The target is a heavy-metal-associated domain-containing protein from Sulfobacillus thermosulfidooxidans, and the sequence used may cover just one domain of it.

Target sequence: MVKVQTFTVVGDEKLHCASCEARVGKALRRIPGVHSVIADHQTQKIEVTFSLNETAEEVIQDRLEALGYQVKVEVSS

The binder is a nanobody of 123 residues, which starts as: QVQLVETGGGLVQAGGSLRLSCAASGSISLIYAMGWFRQAPGKEREFVATIRWRTGSTYYADSVKGRFTISRDNGKNMVYLQMHSLKPEDTAIYYCAADVLIDRDTLDFEYYWGQGTQVTVSS

Backbone model:
Amino acid sequence: MVKVQTFTVVGDEKLHCASCEARVGKALRRIPGVHSVIADHQTQKIEVTFSLNETAEEVIQDRLEALGYQVKVEVSS
Amino acid sequence: QVQLVETGGGLVQAGGSLRLSCAASGSISLIYAMGWFRQAPGKEREFVATIRWRTGSTYYADSVKGRFTISRDNGKNMVYLQMHSLKPEDTAIYYCAADVLIDRDTLDFEYYWGQGTQVTVSS
Repeated sequence: MVKVQTFTVVGDEKLHCASCEARVGKALRRIPGVHSVIADHQTQKIEVTFSLNETAEEVIQDRLEALGYQVKVEVSS
Repeated sequence: QVQLVETGGGLVQAGGSLRLSCAASGSISLIYAMGWFRQAPGKEREFVATIRWRTGSTYYADSVKGRFTISRDNGKNMVYLQMHSLKPEDTAIYYCAADVLIDRDTLDFEYYWGQGTQVTVSS
């Protein structure tokens, strides 16, 4: 099963440019089961498409925190 | 390069328990996290559990929460998966995995995988 989950960057460290978007995308795609990542420095949203059986949103959130970003998970998903 | 060796698999009756072990060796100074995945015949690989190496924080798949516990041995580069209340659906090859930070400047990560150990739960 595939899920699309959006994370919003809420901490002091924000996405600033396309290079930040690319770094986030690269790091998340290395996680087994992550299929696509769309990060947008204008909206501060990171949209991740992943396999629910191969990873969890908590693992994705932990990687974002390792990169220096504090995020919240959108509850409407 | 990191090498991972799993032990502790076997045959057990439903409701039983097993403890899996994974030993890491090689260039281990940059391990970020270790964990377990499993793959049953004819199914996709499934995430089971992970533990953050430096902090000890743990994450579990919903299918195993409350039944499985991941832990590590400080100083021995060992990770363990304690499995209780085993079900036939837990039958799979269990793989140890390591998430390694390979370049600090670019924050590049790479996963390393063990050979797997068979766990069979009979009904």

The site on the target is mostly helical, taking in Arg23 to Arg30 and Glu58 to Leu67, along with loop residues such as Pro32 and Glu54. Numbering runs sequentially along each chain and follows no antibody scheme. Every structure here, and every verdict on whether binding rises, falls or holds, is computed rather than measured.

## Leu107Gly

The starting nanobody has no reliable placement on the target, so Leu107, in its CDR3 loop, has no contacts to inspect. What happens when Leu107Gly removes the side chain?

The predicted effect is positive, and this mutant becomes the current lead. Gly107 forms a hydrogen bond with target Ala27, backbone to backbone. Having no side chain probably lets the loop come close enough to make it.

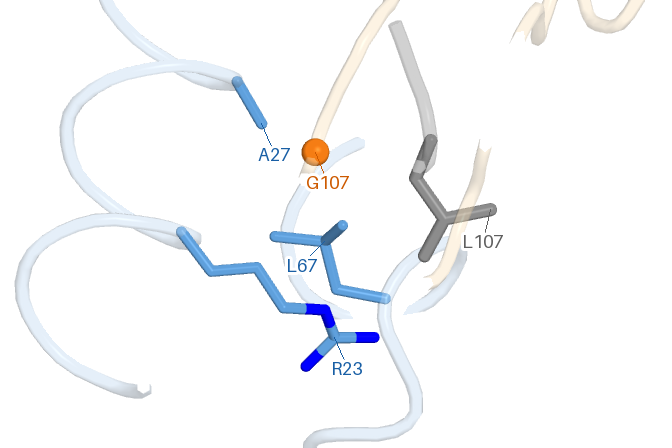
Leu107Gly beside target Arg23, Ala27 and Leu67, with the old side chain in gray, the new residue in orange and the target's residues in blue. Each close-up shows one of several predicted models, with close polar atoms joined by dashes; the text counts only contacts that most of the models share.

## Arg104Leu

Arg104 in CDR3 rests on target Leu67 and hydrogen-bonds to the backbone of target Ala66. Its own backbone bonds to target Arg23, while the two positive charges sit close together. How does Arg104Leu fare?

It is predicted to strengthen binding and is carried forward. Leu104 gives up the Ala66 bond but keeps the Arg23 bond and the Leu67 contact, and relief from charge repulsion plausibly outweighs the loss. Elsewhere, binder Glu44 gains a hydrogen bond to target Asn53 and no longer sits near the like charge of target Glu54, which now pairs with binder Arg45.

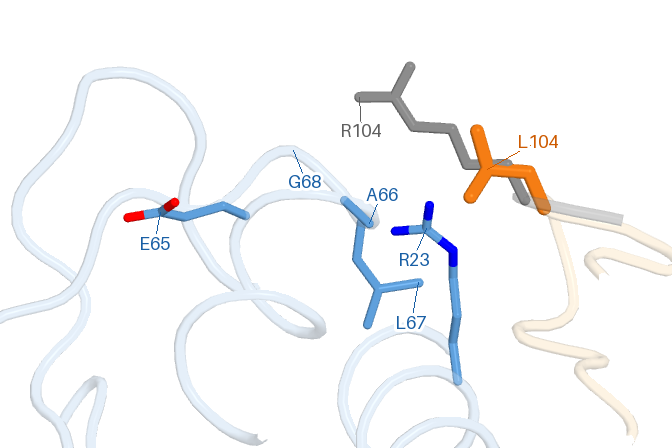
Arg104Leu with target Arg23, Glu65, Ala66, Leu67 and Gly68.

## Phe109Glu

Phe109 in CDR3 lies against target Ala27, Arg30 and Arg63, and its backbone hydrogen-bonds to Arg30. What does Phe109Glu do between these two arginines?

It is predicted to impair binding severely, so phenylalanine stays. The mutant cannot be placed reliably on the target. Arginine offers a flat head and a hydrocarbon stem as well as a charge, and a ring may suit those surfaces better than a carboxylate does.

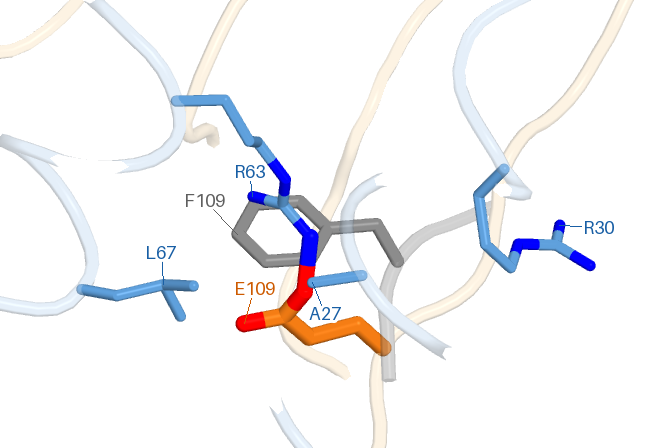
Phe109Glu among target Ala27, Arg30, Arg63 and Leu67.

## Tyr111Arg

Further along CDR3, Tyr111 leans on target Pro32. What follows when Tyr111Arg trades its ring for a long, charged chain?

The predicted effect is strongly negative, and the substitution is dropped. No convincing complex forms in the model. Aromatic rings stack well on proline, and arginine probably loses that fit while adding positive charge to an already basic region.

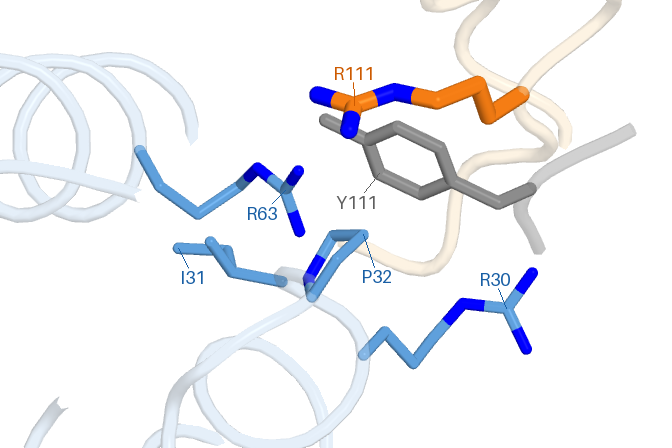
Tyr111Arg near target Arg30, Ile31, Pro32 and Arg63.

## Asp99Gly

Asp99, early in CDR3, forms a salt bridge with target Arg63. How does the design respond to Asp99Gly?

This substitution is predicted to weaken binding greatly, leaving the current lead in place. The nanobody no longer has a well-defined position. Loss of the salt bridge is the likely cause, though glycine may also loosen the loop.

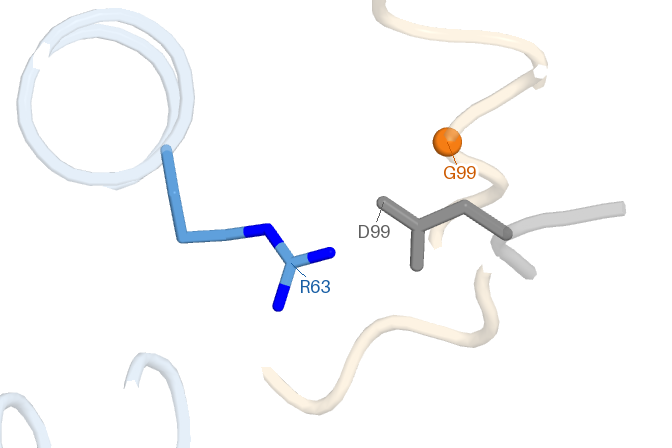
Asp99Gly opposite target Arg63.

## Gly107Phe/Asp108Tyr

Binder Gly107 has its backbone bond to target Ala27, while its neighbor Asp108 touches target Lys26 and forms a salt bridge with target Arg30. What comes of adding two rings with Gly107Phe/Asp108Tyr?

The pair is predicted to impair binding sharply and is discarded. With no dependable bound structure, the cause is uncertain: crowding at 107, the missing charge at 108, or both.

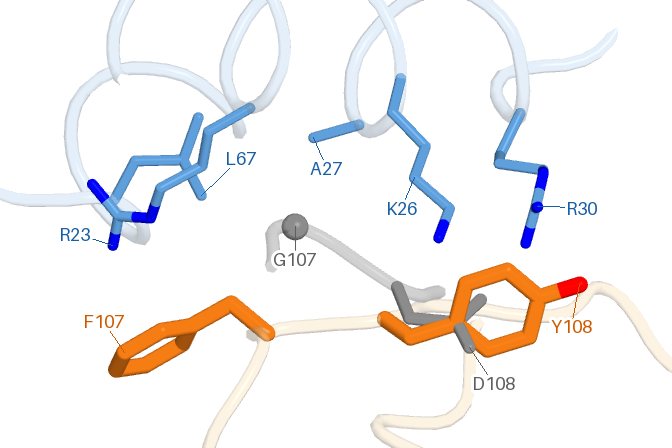
Gly107Phe/Asp108Tyr laid onto the earlier design's pose, with target Arg23, Lys26, Ala27, Arg30 and Leu67.

## Tyr59Gln

In CDR2, Tyr59 sits against target Glu58 and Val59. What is the effect of Tyr59Gln, which replaces the ring with an amide?

Predicted binding is about the same, and the current lead keeps tyrosine. Gln59 reaches the same target residues, which suggests that this contact does not require a ring.

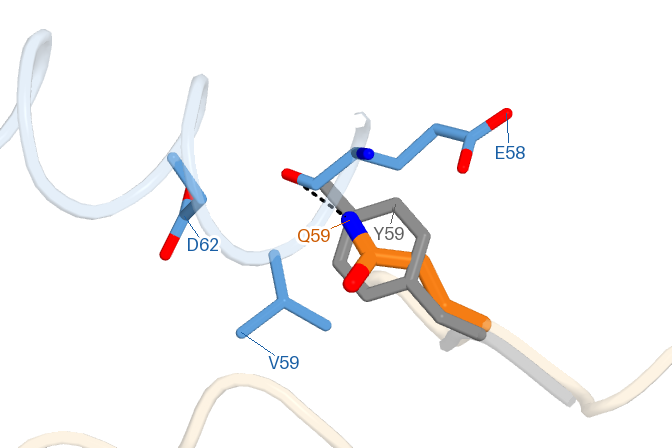
Tyr59Gln alongside target Glu58, Val59 and Asp62.

## Asp99Ser/Leu104Asp

Binder Asp99 pairs with target Arg63, and binder Leu104 touches target Leu67 while its backbone bonds to target Arg23. What if Asp99Ser/Leu104Asp moves the negative charge from one position to the other?

The predicted effect is large and negative, so neither substitution is kept. The model finds no settled way to dock this mutant. Losing Asp99 could be enough, judging from Asp99Gly, and a carboxylate beside nonpolar Leu67 may add to the cost.

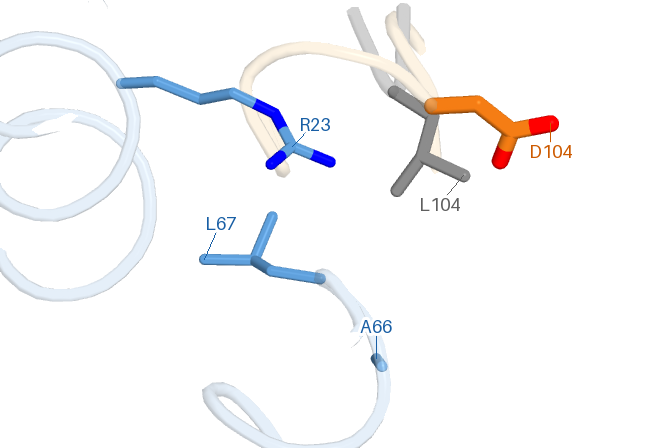
Leu104Asp laid onto the earlier design's pose, with target Arg23, Ala66 and Leu67.

## Leu104Ile/Phe109Asn

Leu104Ile/Phe109Asn reshapes the side chain touching target Leu67 and puts a small amide in place of the ring among target Ala27, Arg30 and Arg63. Where does that leave the design?

Binding is predicted to weaken markedly, and the current lead stands. The mutant's placement is too uncertain to show contacts. The lost ring is the likelier culprit, given Phe109Glu, but isoleucine's share cannot be separated.

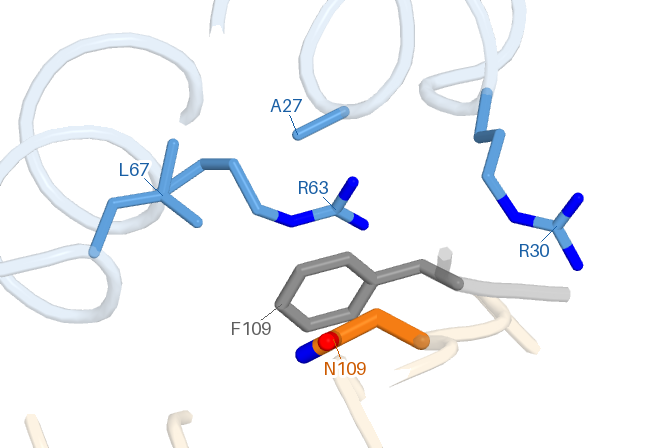
Phe109Asn with target Ala27, Arg30, Arg63 and Leu67.

## Tyr32Val

Tyr32 in CDR1 hydrogen-bonds to both the side chain and backbone of target Asp62 and rests on target Ala66. How does the much shorter residue of Tyr32Val compare?

The predicted effect is roughly neutral, and the substitution is not adopted. Val32 makes no lasting contact with the target. Some other contacts fade too, while binder Phe109 gains one with target Leu67. The tyrosine's hydrogen bonds may be worth little overall, since water can satisfy the same groups.

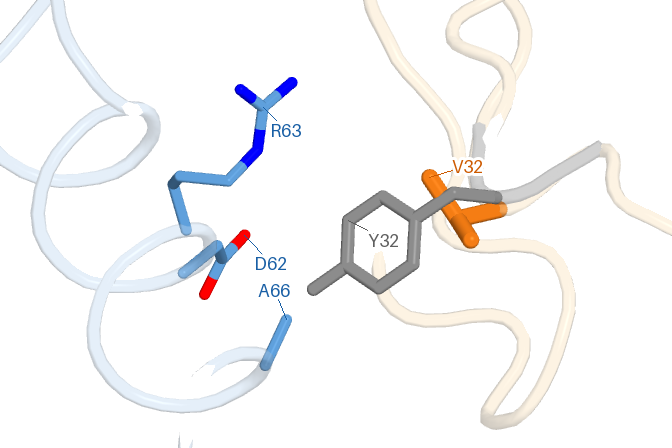
Tyr32Val near target Asp62, Arg63 and Ala66.

## Asp105His/Phe109Tyr

The backbone of binder Asp105 bonds to target Arg23, and the ring of binder Phe109 nestles among target Ala27, Arg30 and Arg63. What does Asp105His/Phe109Tyr do by removing a negative charge and adding a hydroxyl?

It is predicted to impair binding heavily and is set aside. No trustworthy arrangement emerges. The space around 109 may be too snug for a hydroxyl, or the charge at 105 may matter near Arg23; this mutant cannot distinguish the two.

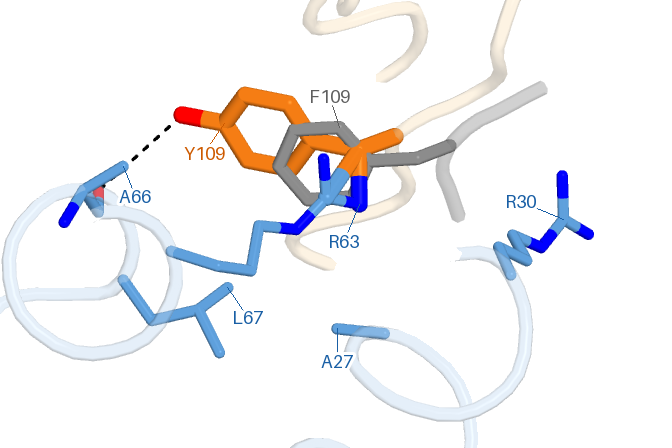
Phe109Tyr among target Ala27, Arg30, Arg63, Ala66 and Leu67.

## Gly107Ile

Binder Gly107 meets target Ala27 through backbone atoms, which isoleucine also has. What happens with Gly107Ile alone?

The predicted effect is steeply negative, so glycine remains. The nanobody loses its defined placement, recalling the starting design with leucine here. A bulky side chain probably holds the two backbones apart.

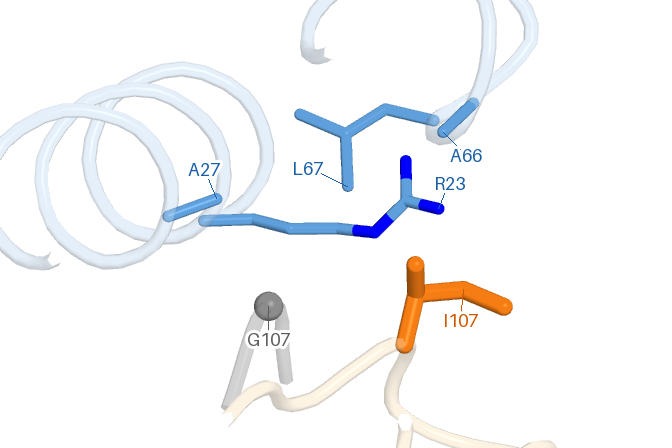
Gly107Ile laid onto the earlier design's pose, with target Arg23, Ala27, Ala66 and Leu67.

## Phe109Glu/Tyr111Lys

Binder Phe109 covers target Ala27, Arg30 and Arg63, and binder Tyr111 covers target Pro32. How do the opposite charges of Phe109Glu/Tyr111Lys serve in their place?

They are predicted to weaken binding drastically and are not retained. No reliable contacts can be read. Phe109Glu has a similar effect alone, so lysine evidently offers no rescue, though its own cost is unknown.

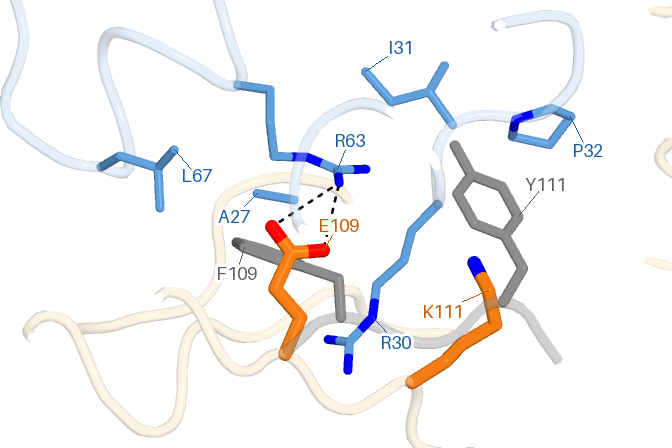
Phe109Glu/Tyr111Lys with target Ala27, Arg30, Ile31, Pro32, Arg63 and Leu67.

## Thr106Asp

Thr106 in CDR3 only grazes target Arg23 and Lys26. What results when Thr106Asp sets a negative charge beside them?

Predicted binding hardly moves, and the current lead is unchanged. Asp106 does form a salt bridge with Lys26, but binder Tyr59 slips off target Val59, and binder Phe109 stops packing against target Arg30. These changes may cancel, or the new bridge may be too exposed to water to add much.

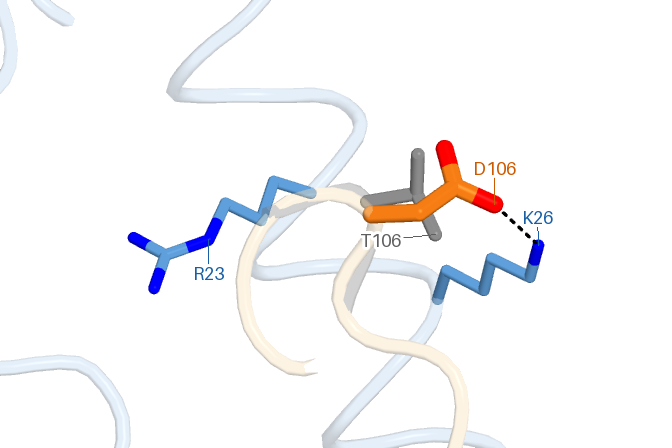
Thr106Asp beside target Arg23 and Lys26.

## Leu104Pro

Binder Leu104 engages target Arg23 with its backbone and target Leu67 with its side chain. What does the compact, rigid residue of Leu104Pro bring?

It is predicted to impair binding, so leucine stays. Pro104 preserves the Arg23 bond but no longer reaches Leu67. That points to a useful role for the nonpolar contact, although proline may also strain the loop.

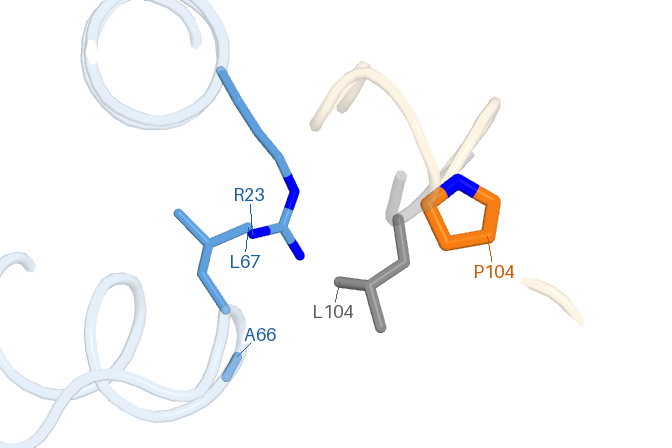
Leu104Pro near target Arg23, Ala66 and Leu67.

## Thr50Gln/Tyr59Phe/Thr106Ile

In CDR2, Thr50 just brushes target Val59, and Tyr59 lies on target Glu58 and Val59. In CDR3, Thr106 skims target Arg23 and Lys26. How does Thr50Gln/Tyr59Phe/Thr106Ile turn out?

This mutant is predicted to improve binding and becomes the current lead. Gln50 settles against Val59, Phe59 touches target Glu58 and Asp62, and Ile106 remains at the margin. In the binder's framework, Phe37 and Arg45 now press on target Glu54, and Phe47 on target Ala56, while a few contacts elsewhere lapse. Broader packing may explain the gain, but no single substitution can be credited.

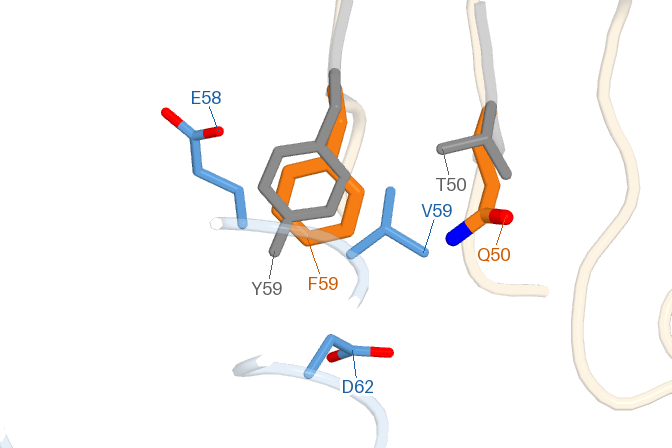
Thr50Gln/Tyr59Phe with target Glu58, Val59 and Asp62.

## Ser29Tyr/Trp53Arg

Neither Ser29 in CDR1 nor Trp53 in CDR2 touches the target consistently. What, if anything, does Ser29Tyr/Trp53Arg change?

The predicted effect is positive, and both substitutions join the current lead. The new residues make no stable contact with the target either, so the contacts do not explain the result.

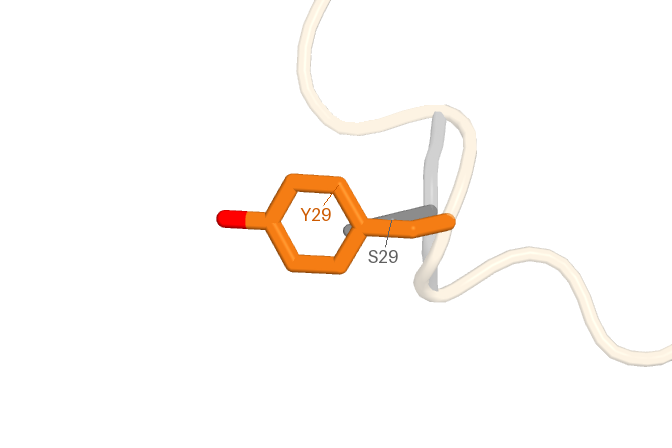
Ser29Tyr, with no target residue close enough to be drawn.

## Tyr32Phe/Gly107Met/Phe109Ile

Binder Tyr32 now bonds to target Asp62 and touches target Ala66. Binder Gly107 holds its backbone bond to target Ala27, and binder Phe109 lies on target Ala27 and Arg63 while its backbone bonds to target Arg30. How does the nonpolar trio Tyr32Phe/Gly107Met/Phe109Ile perform?

It is predicted to weaken binding greatly, and none of it is carried forward. The complex becomes poorly defined. Since position 32 tolerates valine in an earlier mutant, suspicion falls on the bulk at 107 and the missing ring at 109.

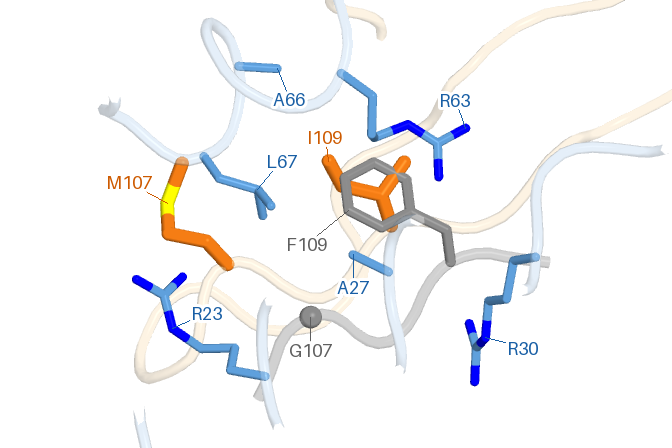
Gly107Met/Phe109Ile with target Arg23, Ala27, Arg30, Arg63, Ala66 and Leu67.

## Ala33Ser/Ser57Thr

Ala33 in CDR1 and Ser57 in CDR2 have no regular partners on the target. What comes of adding a hydroxyl and a methyl group with Ala33Ser/Ser57Thr?

The pair is predicted to strengthen binding and is kept. Neither new residue engages the target steadily, and binder Tyr32 loses its hydrogen bond to target Asp62. The contacts offer no reason for the gain, though an effect on loop shape is possible.

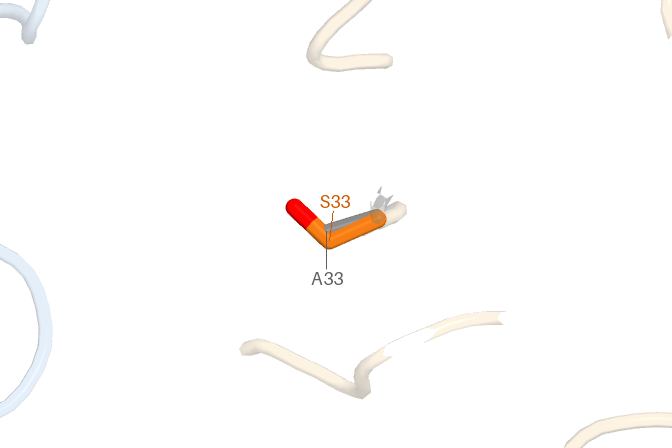
Ala33Ser, with no target residue near enough to appear.

## What the predictions favor

The best design overall carries Ser29Tyr/Ala33Ser/Thr50Gln/Trp53Arg/Ser57Thr/Tyr59Phe/Arg104Leu/Thr106Ile/Leu107Gly. Its predicted binding is far better than that of the starting nanobody, and its interface is modelled with confidence.

Final sequence: QVQLVETGGGLVQAGGSLRLSCAASGSIYLIYSMGWFRQAPGKEREFVAQIRRRTGTTFYADSVKGRFTISRDNGKNMVYLQMHSLKPEDTAIYYCAADVLIDLDIGDFEYYWGQGTQVTVSS

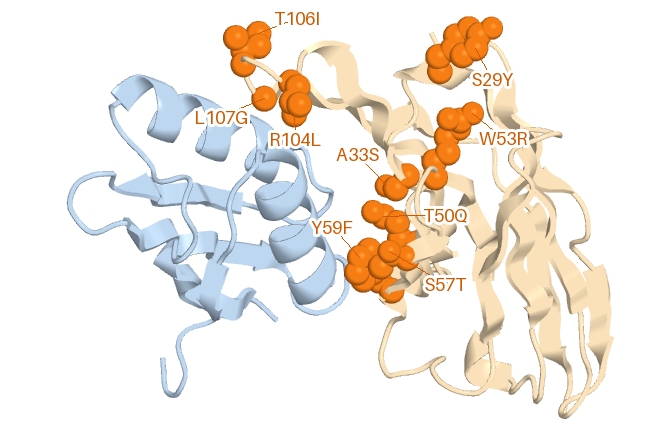
The whole final complex, with the target in pale blue, the binder in pale orange and the side chains that differ from the start as orange spheres.

The predictions favor an interface carried by CDR3. Glycine suits position 107, where the backbone meets target Ala27, and leucine suits 104, against target Leu67. The preferred residues further along are phenylalanine at 109, between target Ala27 and Arg63, and tyrosine at 111, on target Pro32. Aspartates at 99 and 108 pair with target Arg63 and Arg30 respectively, although only Asp99 is tested alone.

CDR2 and the framework widen the modelled interface. Binder Phe47, Gln50 and Phe59 gather around target Val59, and binder Phe37 and Trp113 touch target Pro32. Binder Arg45 and Arg52, neither of them varied, form salt bridges with target Glu54 and Asp62. Binder positions 32, 59 and 106 accept quite different side chains and leave room to explore.

The predictions argue against bulk at 107, proline or a positive charge at 104, and removal of the acid at 99. They also disfavor trading the rings at 109 and 111 for charged side chains, even where a nearby opposite charge on the target makes the swap look attractive.